Mutating a nanobody against a Dictyoglomus transcriptional regulatory protein

The target is a transcriptional regulatory protein from Dictyoglomus, possibly a single domain of it, and the binder is a nanobody (VHH).

Target sequence: MKKILIVEDEQNVRGLIKETLEFLNKYEIHEAGTGKEALEKIKELNPDLVILDIMLPDIDGYTICEQIKEDPSLNSLVLILTARSSDLDKRVGYSMGADDYMTKPFGLADLITRVENLLGE

Starting nanobody: QVQLVESGGGLVQAGGSLRLSCAASGSIPDNYIMGWYRQAPGKQRELVAAIDEDGSTLYADSVKGRFTISRDNAKNTVYLQMNSLKPGDTAVYYCNLRQLGPSGTPKYWGQGTQVTVSS

The predicted pose of the binder on its target:
């Protein structure tokens, strides 16, 4: 069963993403509300996908994405999901190794489609 | 084969200003993002500001309104004007050049320049 880590500090948004993906009955869902918690759980779980907000209270989400992609022991895909929506924000995200980029507000069907495309299911 | 050389760091009192420079040389690609990152002791490295080949800019929330990134198109040099400096801005500042591309596309870093803001 593929493991997904949701990194989002806003509890209502994090809960919505979790409930949506759990409804599919295909994934093991984990959560982090801070960048520090996310880094700990990434090393512990080696998730298949990290859904990552850039705007975290403690650590720049771009830094987290780059650390994931620079660590040879990790194989995580990264879907950035954030309110930062400029073209340059997206280019920076992809330059850090992000596999896809979504902006808030977002559609639940679009989220599902992107998660399934990334995980090949 | 890109070399990045930072300069302009130093010691400054709170409320003061510094201007950092990053000169890029070598085989510089046509499309790139240059950025300034900083790392304080015991902290994660963080993006401070970035600028692309078209002159579009972005800033970390912690520096917005105080820092300005700019570039000299003719010299492949990027500047960071840092105003209203605070002790929390103390860090080693690194210049970075990267392209959007497949995994393994080179990214280049300078050696860093120290900025110290005294209270």
């Amino acid at each position: 069963m593929k493991k997904i880590l949701i990194v989002e500090d806003e509890q209502n948004v994090r809960g919505l993403i979790k409930e949506t993906l759990e409804f599919l009955n295909k994934y093991e869902i984990h959560e982090a509300g801070t960048g520090k918690e996310a880094l700990e759980k990434i090393k512990e779980l080696n998730p298949d996908l990290v859904i990552l907000d850039i705007m975290l209270p403690d650590i720049d989400g771009y830094t987290i994405c780059e650390q994931i992609k620079e660590d040879p022991s990790l194989n995580s895909l990264v879907l950035i999901l954030t309110a930062r929506s400029s073209d340059l924000d997206k280019r920076v995200g992809y330059s850090m190794g992000a596999d896809d980029y979504m902006t808030k507000p977002f559609g639940l069907a679009d989220l599902i489609t992107r998660v399934e495309n990334l995980l090949g299911e | 084969q890109v070399q990045l050389v930072e300069s302009g760091g130093g010691l400054v009192q709170a409320g003061g200003s510094l201007r950092l420079s990053c000169a890029a040389s070598g085989s510089i690609p046509d499309n790139y993002i240059m950025g300034w990152y900083r790392q304080a002791p015991g902290k994660q490295r963080e993006l401070v500001a970035a600028i692309d080949e078209d002159g579009s800019t972005l800033y970390a929330d912690s520096v917005k309104g105080r820092f300005t990134i700019s570039r000299d198109n003719a010299k492949n040099t990027v500047y960071l004007q840092m105003n209203s400096l605070k002790p929390g801005d103390t860090a080693v500042y690194y210049c970075n050049l990267r392209q959007l591309g497949p995994s393994g596309t080179p990214k280049y870093w300078g050696q860093g320049t120290q900025v110290t803001v005294s209270s």

The site is mostly helical, taking in the target's L39, Y62, T63, E66, Q67, E70, L88, D89, R91, V92, Y94, S95 and M96, with M55, I59, D60 and R84 in loops. Numbering runs sequentially along each chain and follows no antibody scheme. All structures and outcomes here are computed, and none has been confirmed by experiment.

Each variant is one nanobody mutation, made on the running best and compared with it. The starting design is the first running best.

1. What, in brief, does E53->D do to binding? Prediction: a decline. E53, in CDR2, forms a salt bridge with the target's R91. Aspartate keeps the charge but is one carbon shorter, so it may reach the arginine less easily. The variant has no reliable pose in which to check this.

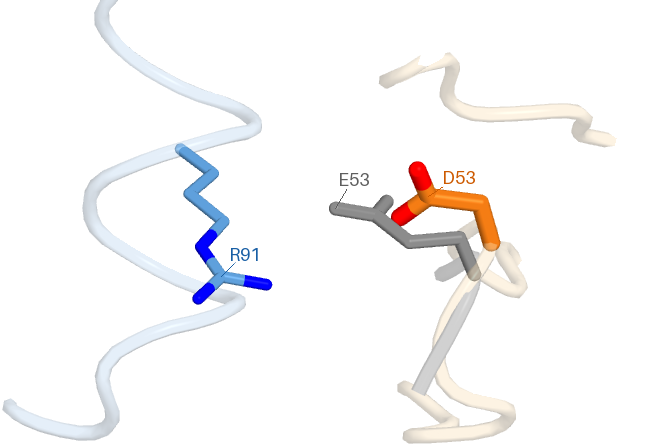
E53->D beside the target's R91, with the old side chain in gray, the new one in orange and target residues in blue. Dashes in these pictures mark polar contacts in a single prediction; the text goes by what most predictions agree on, which may be fewer bonds.

2. Does I33->V make the nanobody a weaker binder? Prediction: yes, much weaker. I33, in CDR1, rests against the target's L88, R91 and V92. Valine is also branched and hydrophobic but has one carbon fewer, and probably underfills this patch. The complex is no longer modelled with confidence.

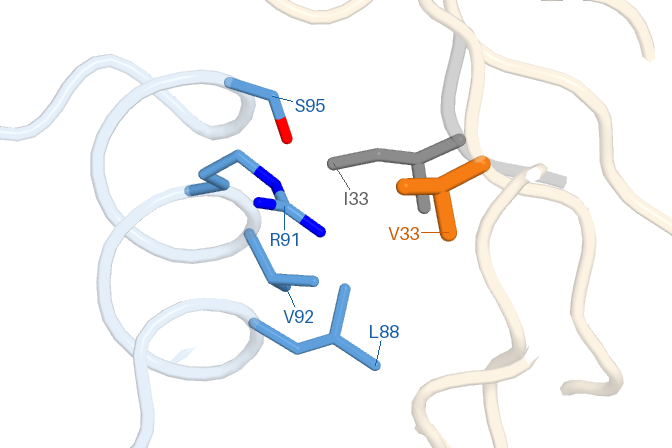
I33->V with the target's L88, R91, V92 and S95.

3. Does D52->Q help or harm binding? Prediction: it harms it greatly. D52, in CDR2, lies against the target's L88 and makes a salt bridge with R91. Glutamine is longer and neutral, so it cannot form that bridge, and no convincing pose emerges. Either charge or length could be responsible.

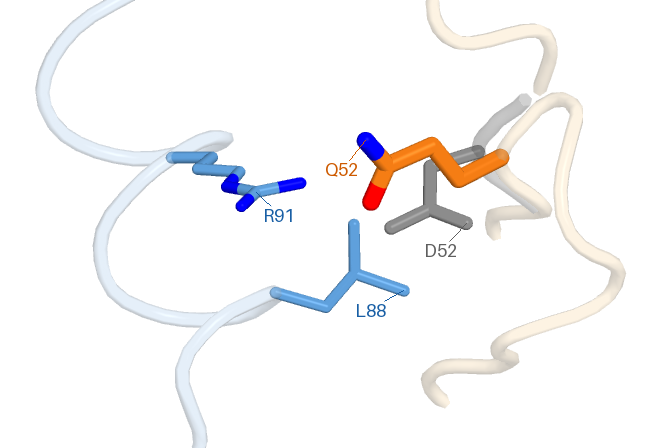
D52->Q with the target's L88 and R91.

4. Is binding preserved, improved or reduced after Y59->G? Prediction: roughly preserved. Y59, in CDR2, makes a backbone hydrogen bond to the target's R84. Glycine only grazes R84, and the nanobody's L47 loses its backbone hydrogen bond to the target's D60. The tyrosine ring and these bonds seem dispensable, but with no gain the mutation is not kept.

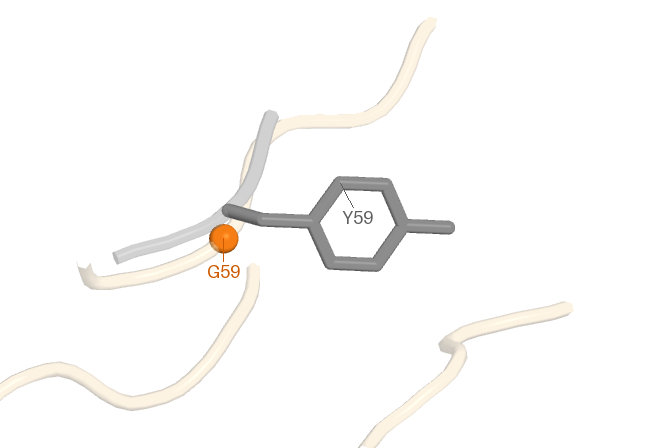
Close-up of Y59->G, with no target residue near enough to draw.

5. How would you sum up the effect of R98->I on binding? Prediction: little change. R98, in CDR3, forms a salt bridge with the target's E66, hydrogen bonds to the S95 backbone and leans on S95 and M96. Isoleucine retains only the packing on S95. The nanobody's L100 also leaves the target's Y94, and its K107 loses a salt bridge with E70. These contacts apparently matter less than they look. The running best keeps R98.

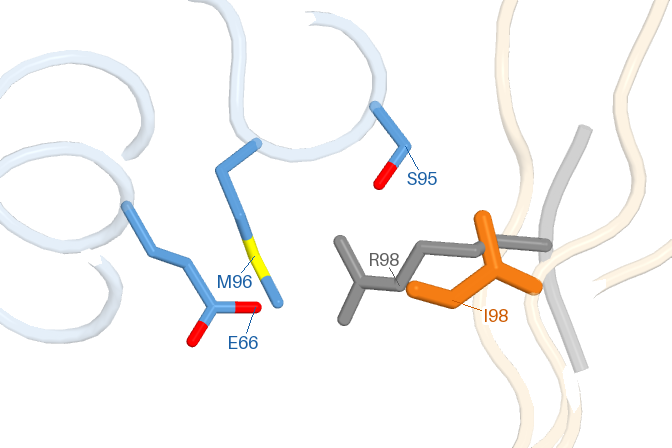
R98->I with the target's E66, S95 and M96.

6. Is the nanobody a weaker binder with D52->T? Prediction: yes, by a wide margin. Threonine is close to aspartate in size, but its neutral hydroxyl cannot replace the salt bridge to the target's R91, and the docking becomes uncertain. Taken with glutamine, this suggests that the charge matters.

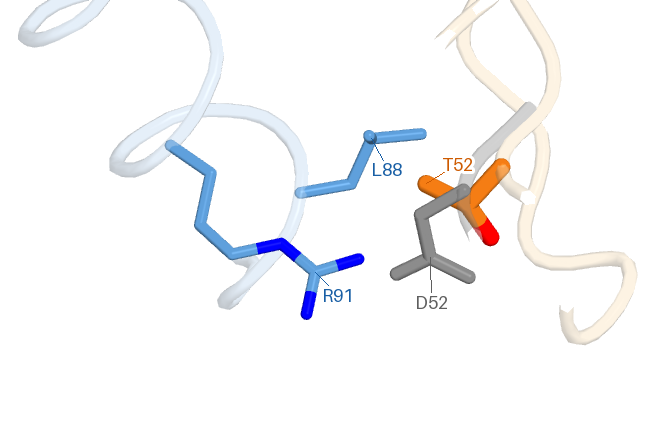
D52->T with the target's L88 and R91.

7. Plainly put, does R98->H help or harm? Prediction: it harms binding. Histidine is shorter than arginine and mostly neutral, and no trustworthy pose results. Losing the bridge to the target's E66 is unlikely to be the whole reason, since isoleucine loses it too. A rigid, polar ring may sit poorly by the target's S95 and M96.

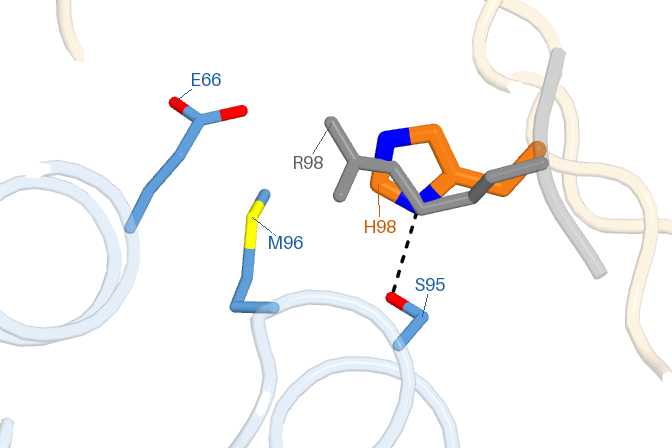
R98->H with the target's E66, S95 and M96.

8. Does I33->Y preserve, improve or reduce binding? Prediction: it reduces it sharply. Tyrosine brings a large ring to the spot where isoleucine meets the target's L88, R91 and V92, and the nanobody finds no dependable placement. With valine also faring badly, the space appears closely matched to isoleucine.

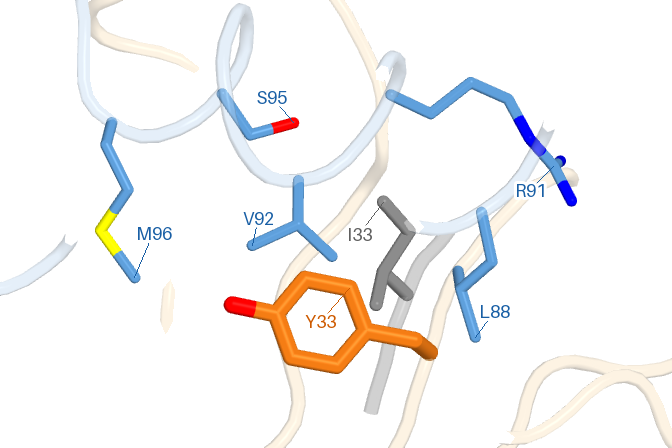
I33->Y with the target's L88, R91, V92, S95 and M96.

9. What follows for binding from E53->Q? Prediction: a large decline. Glutamine has nearly the shape of glutamate but no charge for a salt bridge with the target's R91, and the pose becomes doubtful. The loss exceeds that with aspartate, which suggests that charge counts for more than length here.

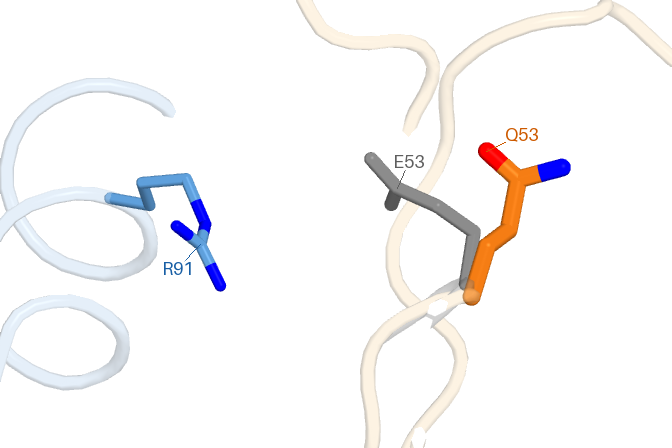
E53->Q with the target's R91.

10. Does Y32->F weaken binding? Prediction: no, it strengthens it. This CDR1 residue only brushes the target's R91, whether as tyrosine or as phenylalanine, so the contacts do not explain the gain. Removing the hydroxyl might subtly settle the loop that carries I33. The F32 variant becomes the running best.

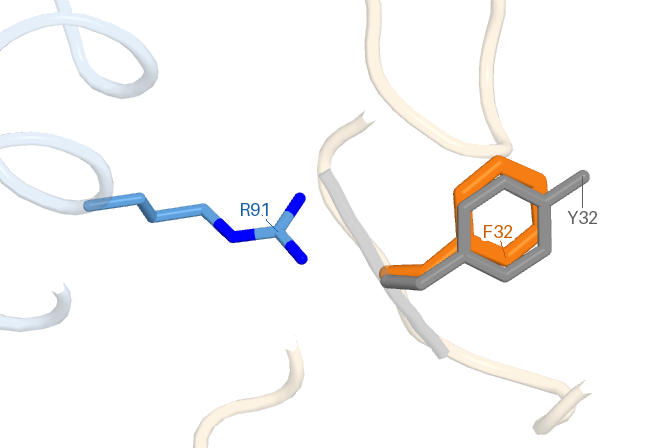
Y32->F with the target's R91.

11. With F32 in place, does E53->D help or harm? Prediction: it harms binding. This time aspartate is modelled making the salt bridge with the target's R91, as glutamate does, while the nanobody's L100 loses its packing on the target's S95. The shorter acid may hold the bridge only at the cost of a small shift elsewhere. E53 stays.

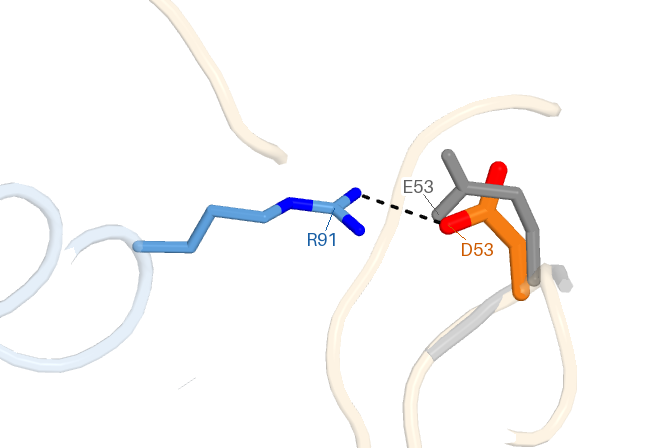
E53->D in the F32 design, with the target's R91.

12. Is binding preserved, improved or reduced following D52->E? Prediction: greatly reduced. Glutamate keeps the negative charge that pairs with the target's R91, yet yields no credible pose. Charge alone is therefore unlikely to be enough, and the extra carbon may misplace the acid or crowd the target's L88.

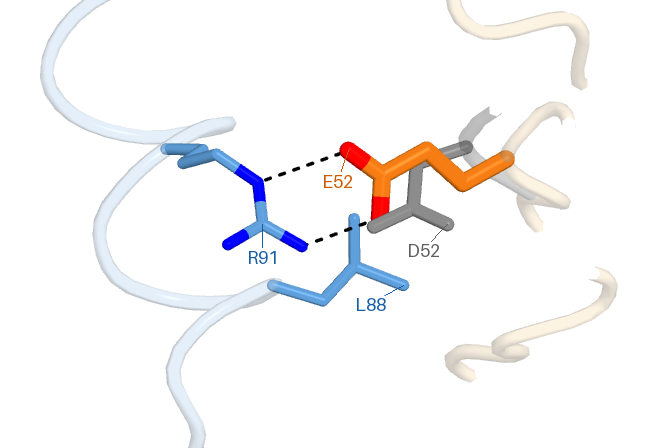
D52->E with the target's L88 and R91.

13. What is the short verdict on L100->A? Prediction: about the same binding. In the running best, L100 of CDR3 contacts the target's R91, Y94 and S95. Alanine gives up R91 but still meets Y94 and S95, so leucine's bulk seems to add little. The mutation is not carried forward.

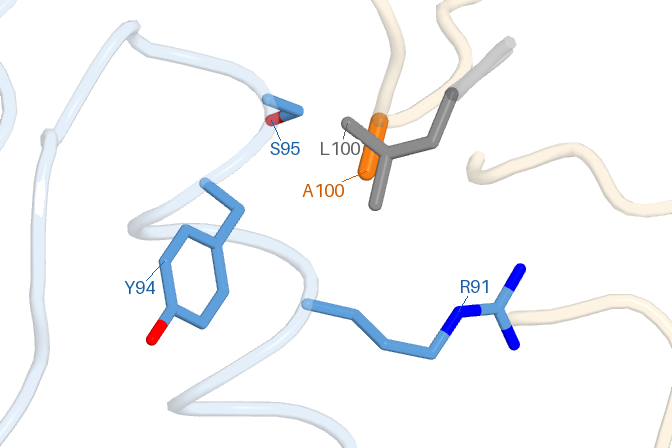
L100->A with the target's R91, Y94 and S95.

14. Does I33->Y make the F32 design a weaker binder? Prediction: yes, far weaker. As in the starting design, replacing the isoleucine that packs against the target's L88, R91 and V92 leaves the pose unresolved. The neighbouring F32 does not appear to make room for a ring.

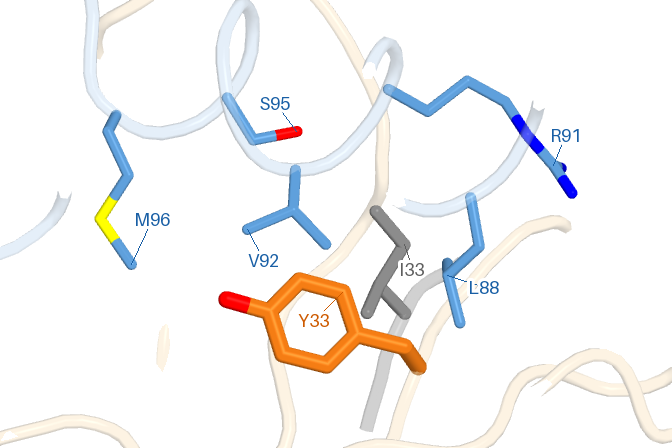
I33->Y in the F32 design, with the target's L88, R91, V92, S95 and M96.

15. Is D52->W a help or a harm to binding? Prediction: a serious harm. Tryptophan removes the partner for the target's R91 and puts the largest side chain where a small one meets L88. No reliable complex is modelled, and both bulk and lost charge probably contribute.

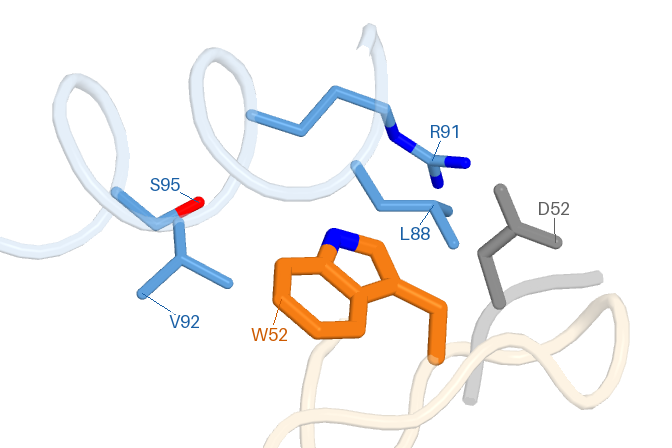
D52->W with the target's L88, R91, V92 and S95.

16. After L58->D, is binding preserved, improved or reduced? Prediction: heavily reduced. In the running best, L58 of CDR2 sits against the target's L88, D89 and V92. Aspartate would place a negative charge beside hydrophobic side chains and another acid, which plausibly explains why no firm pose is found.

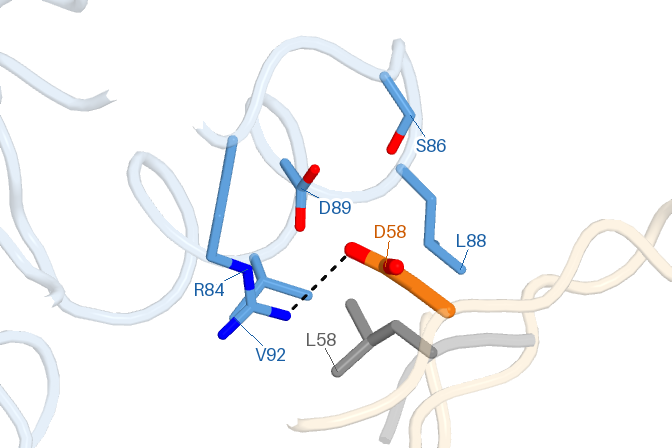
L58->D with the target's R84, S86, L88, D89 and V92.

17. Briefly, what does D52->F mean for binding? Prediction: a steep decline. Phenylalanine could in principle pack against the target's L88, but it offers R91 no salt bridge, and the docking is again unreliable. Together, the replacements so far suggest a need for both aspartate's charge and its short length.

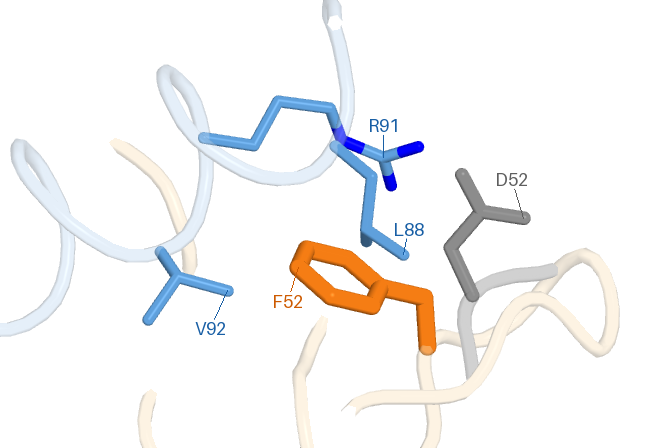
D52->F with the target's L88, R91 and V92.

18. Does L58->M make the nanobody a weaker binder? Prediction: no, a much stronger one. Methionine keeps leucine's contacts with the target's L88 and V92, drops D89 and reaches Y62. Its longer, flexible side chain seems to trade an acidic neighbour for an aromatic one, a better match for a nonpolar residue. The running best now carries F32 and M58.

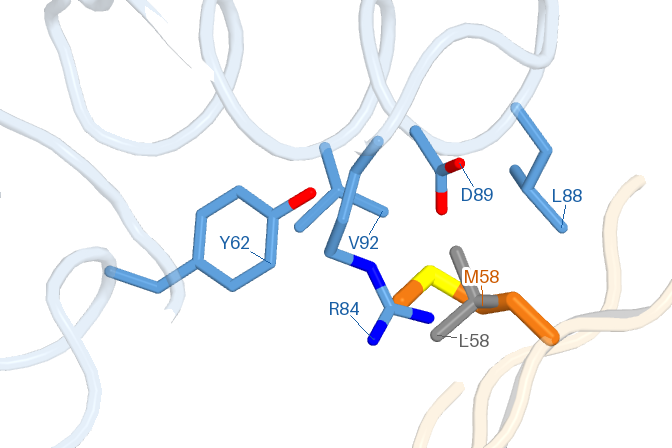
L58->M with the target's Y62, R84, L88, D89 and V92.

19. Does P106->K help or harm binding? Prediction: it helps. Neither proline nor lysine at this CDR3 position keeps any lasting contact with the target, but the nanobody's adjacent T105 now packs against the target's S95. Releasing proline's backbone constraint may let the loop settle closer. K106 joins the running best.

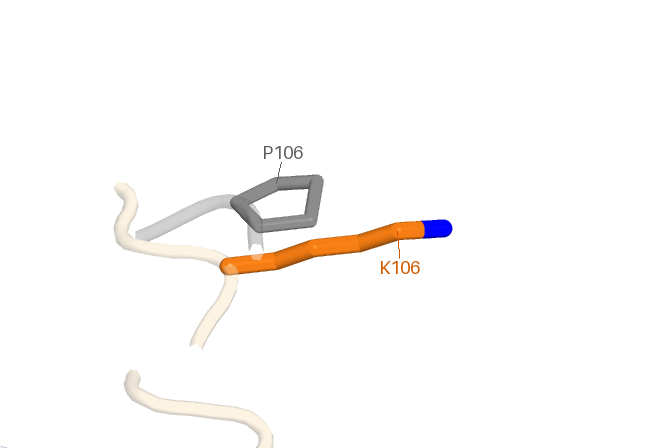
Close-up of P106->K, with no target residue near enough to draw.

The best design overall combines Y32->F, L58->M and P106->K. It is predicted to bind far better than the starting nanobody, and its interface is modelled with confidence.

Final nanobody: QVQLVESGGGLVQAGGSLRLSCAASGSIPDNFIMGWYRQAPGKQRELVAAIDEDGSTMYADSVKGRFTISRDNAKNTVYLQMNSLKPGDTAVYYCNLRQLGPSGTKKYWGQGTQVTVSS

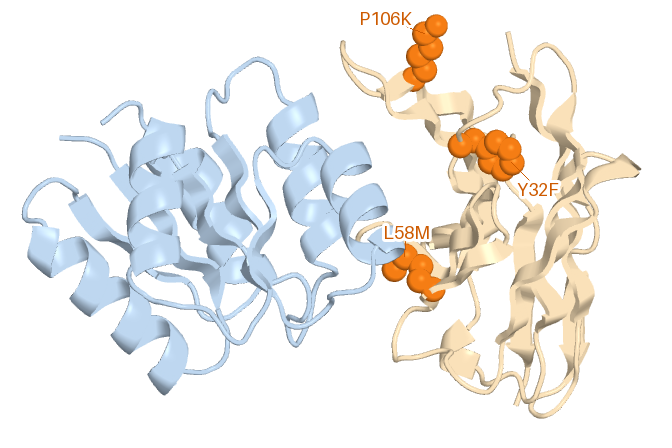
The whole final complex, with the target in pale blue, the nanobody in pale orange and the side chains that differ from the start as orange spheres.

What does this target want from a binder? The predictions favor a precise fit around its L88, R91 and V92. On the nanobody, that means isoleucine at 33, aspartate at 52 and glutamate at 53, with the acids paired to the target's R91. At nanobody position 58 they favor methionine, a flexible hydrophobic side chain that extends the packing to the target's Y62. They also favor F32 and K106, whose benefits seem indirect.

The nanobody's framework residues Y37, Q44, R45, L47 and D61 also meet the target in the final model, but no variant tests them. Its positions 59, 98 and 100 look more forgiving, accepting glycine, isoleucine and alanine respectively with little predicted change.

The predictions argue against shrinking or enlarging the nanobody's I33, neutralizing or resizing D52 or E53, and placing an acid at 58 or histidine at 98. Around the target's R91, even conservative swaps of the contacting side chains are expected to cost binding.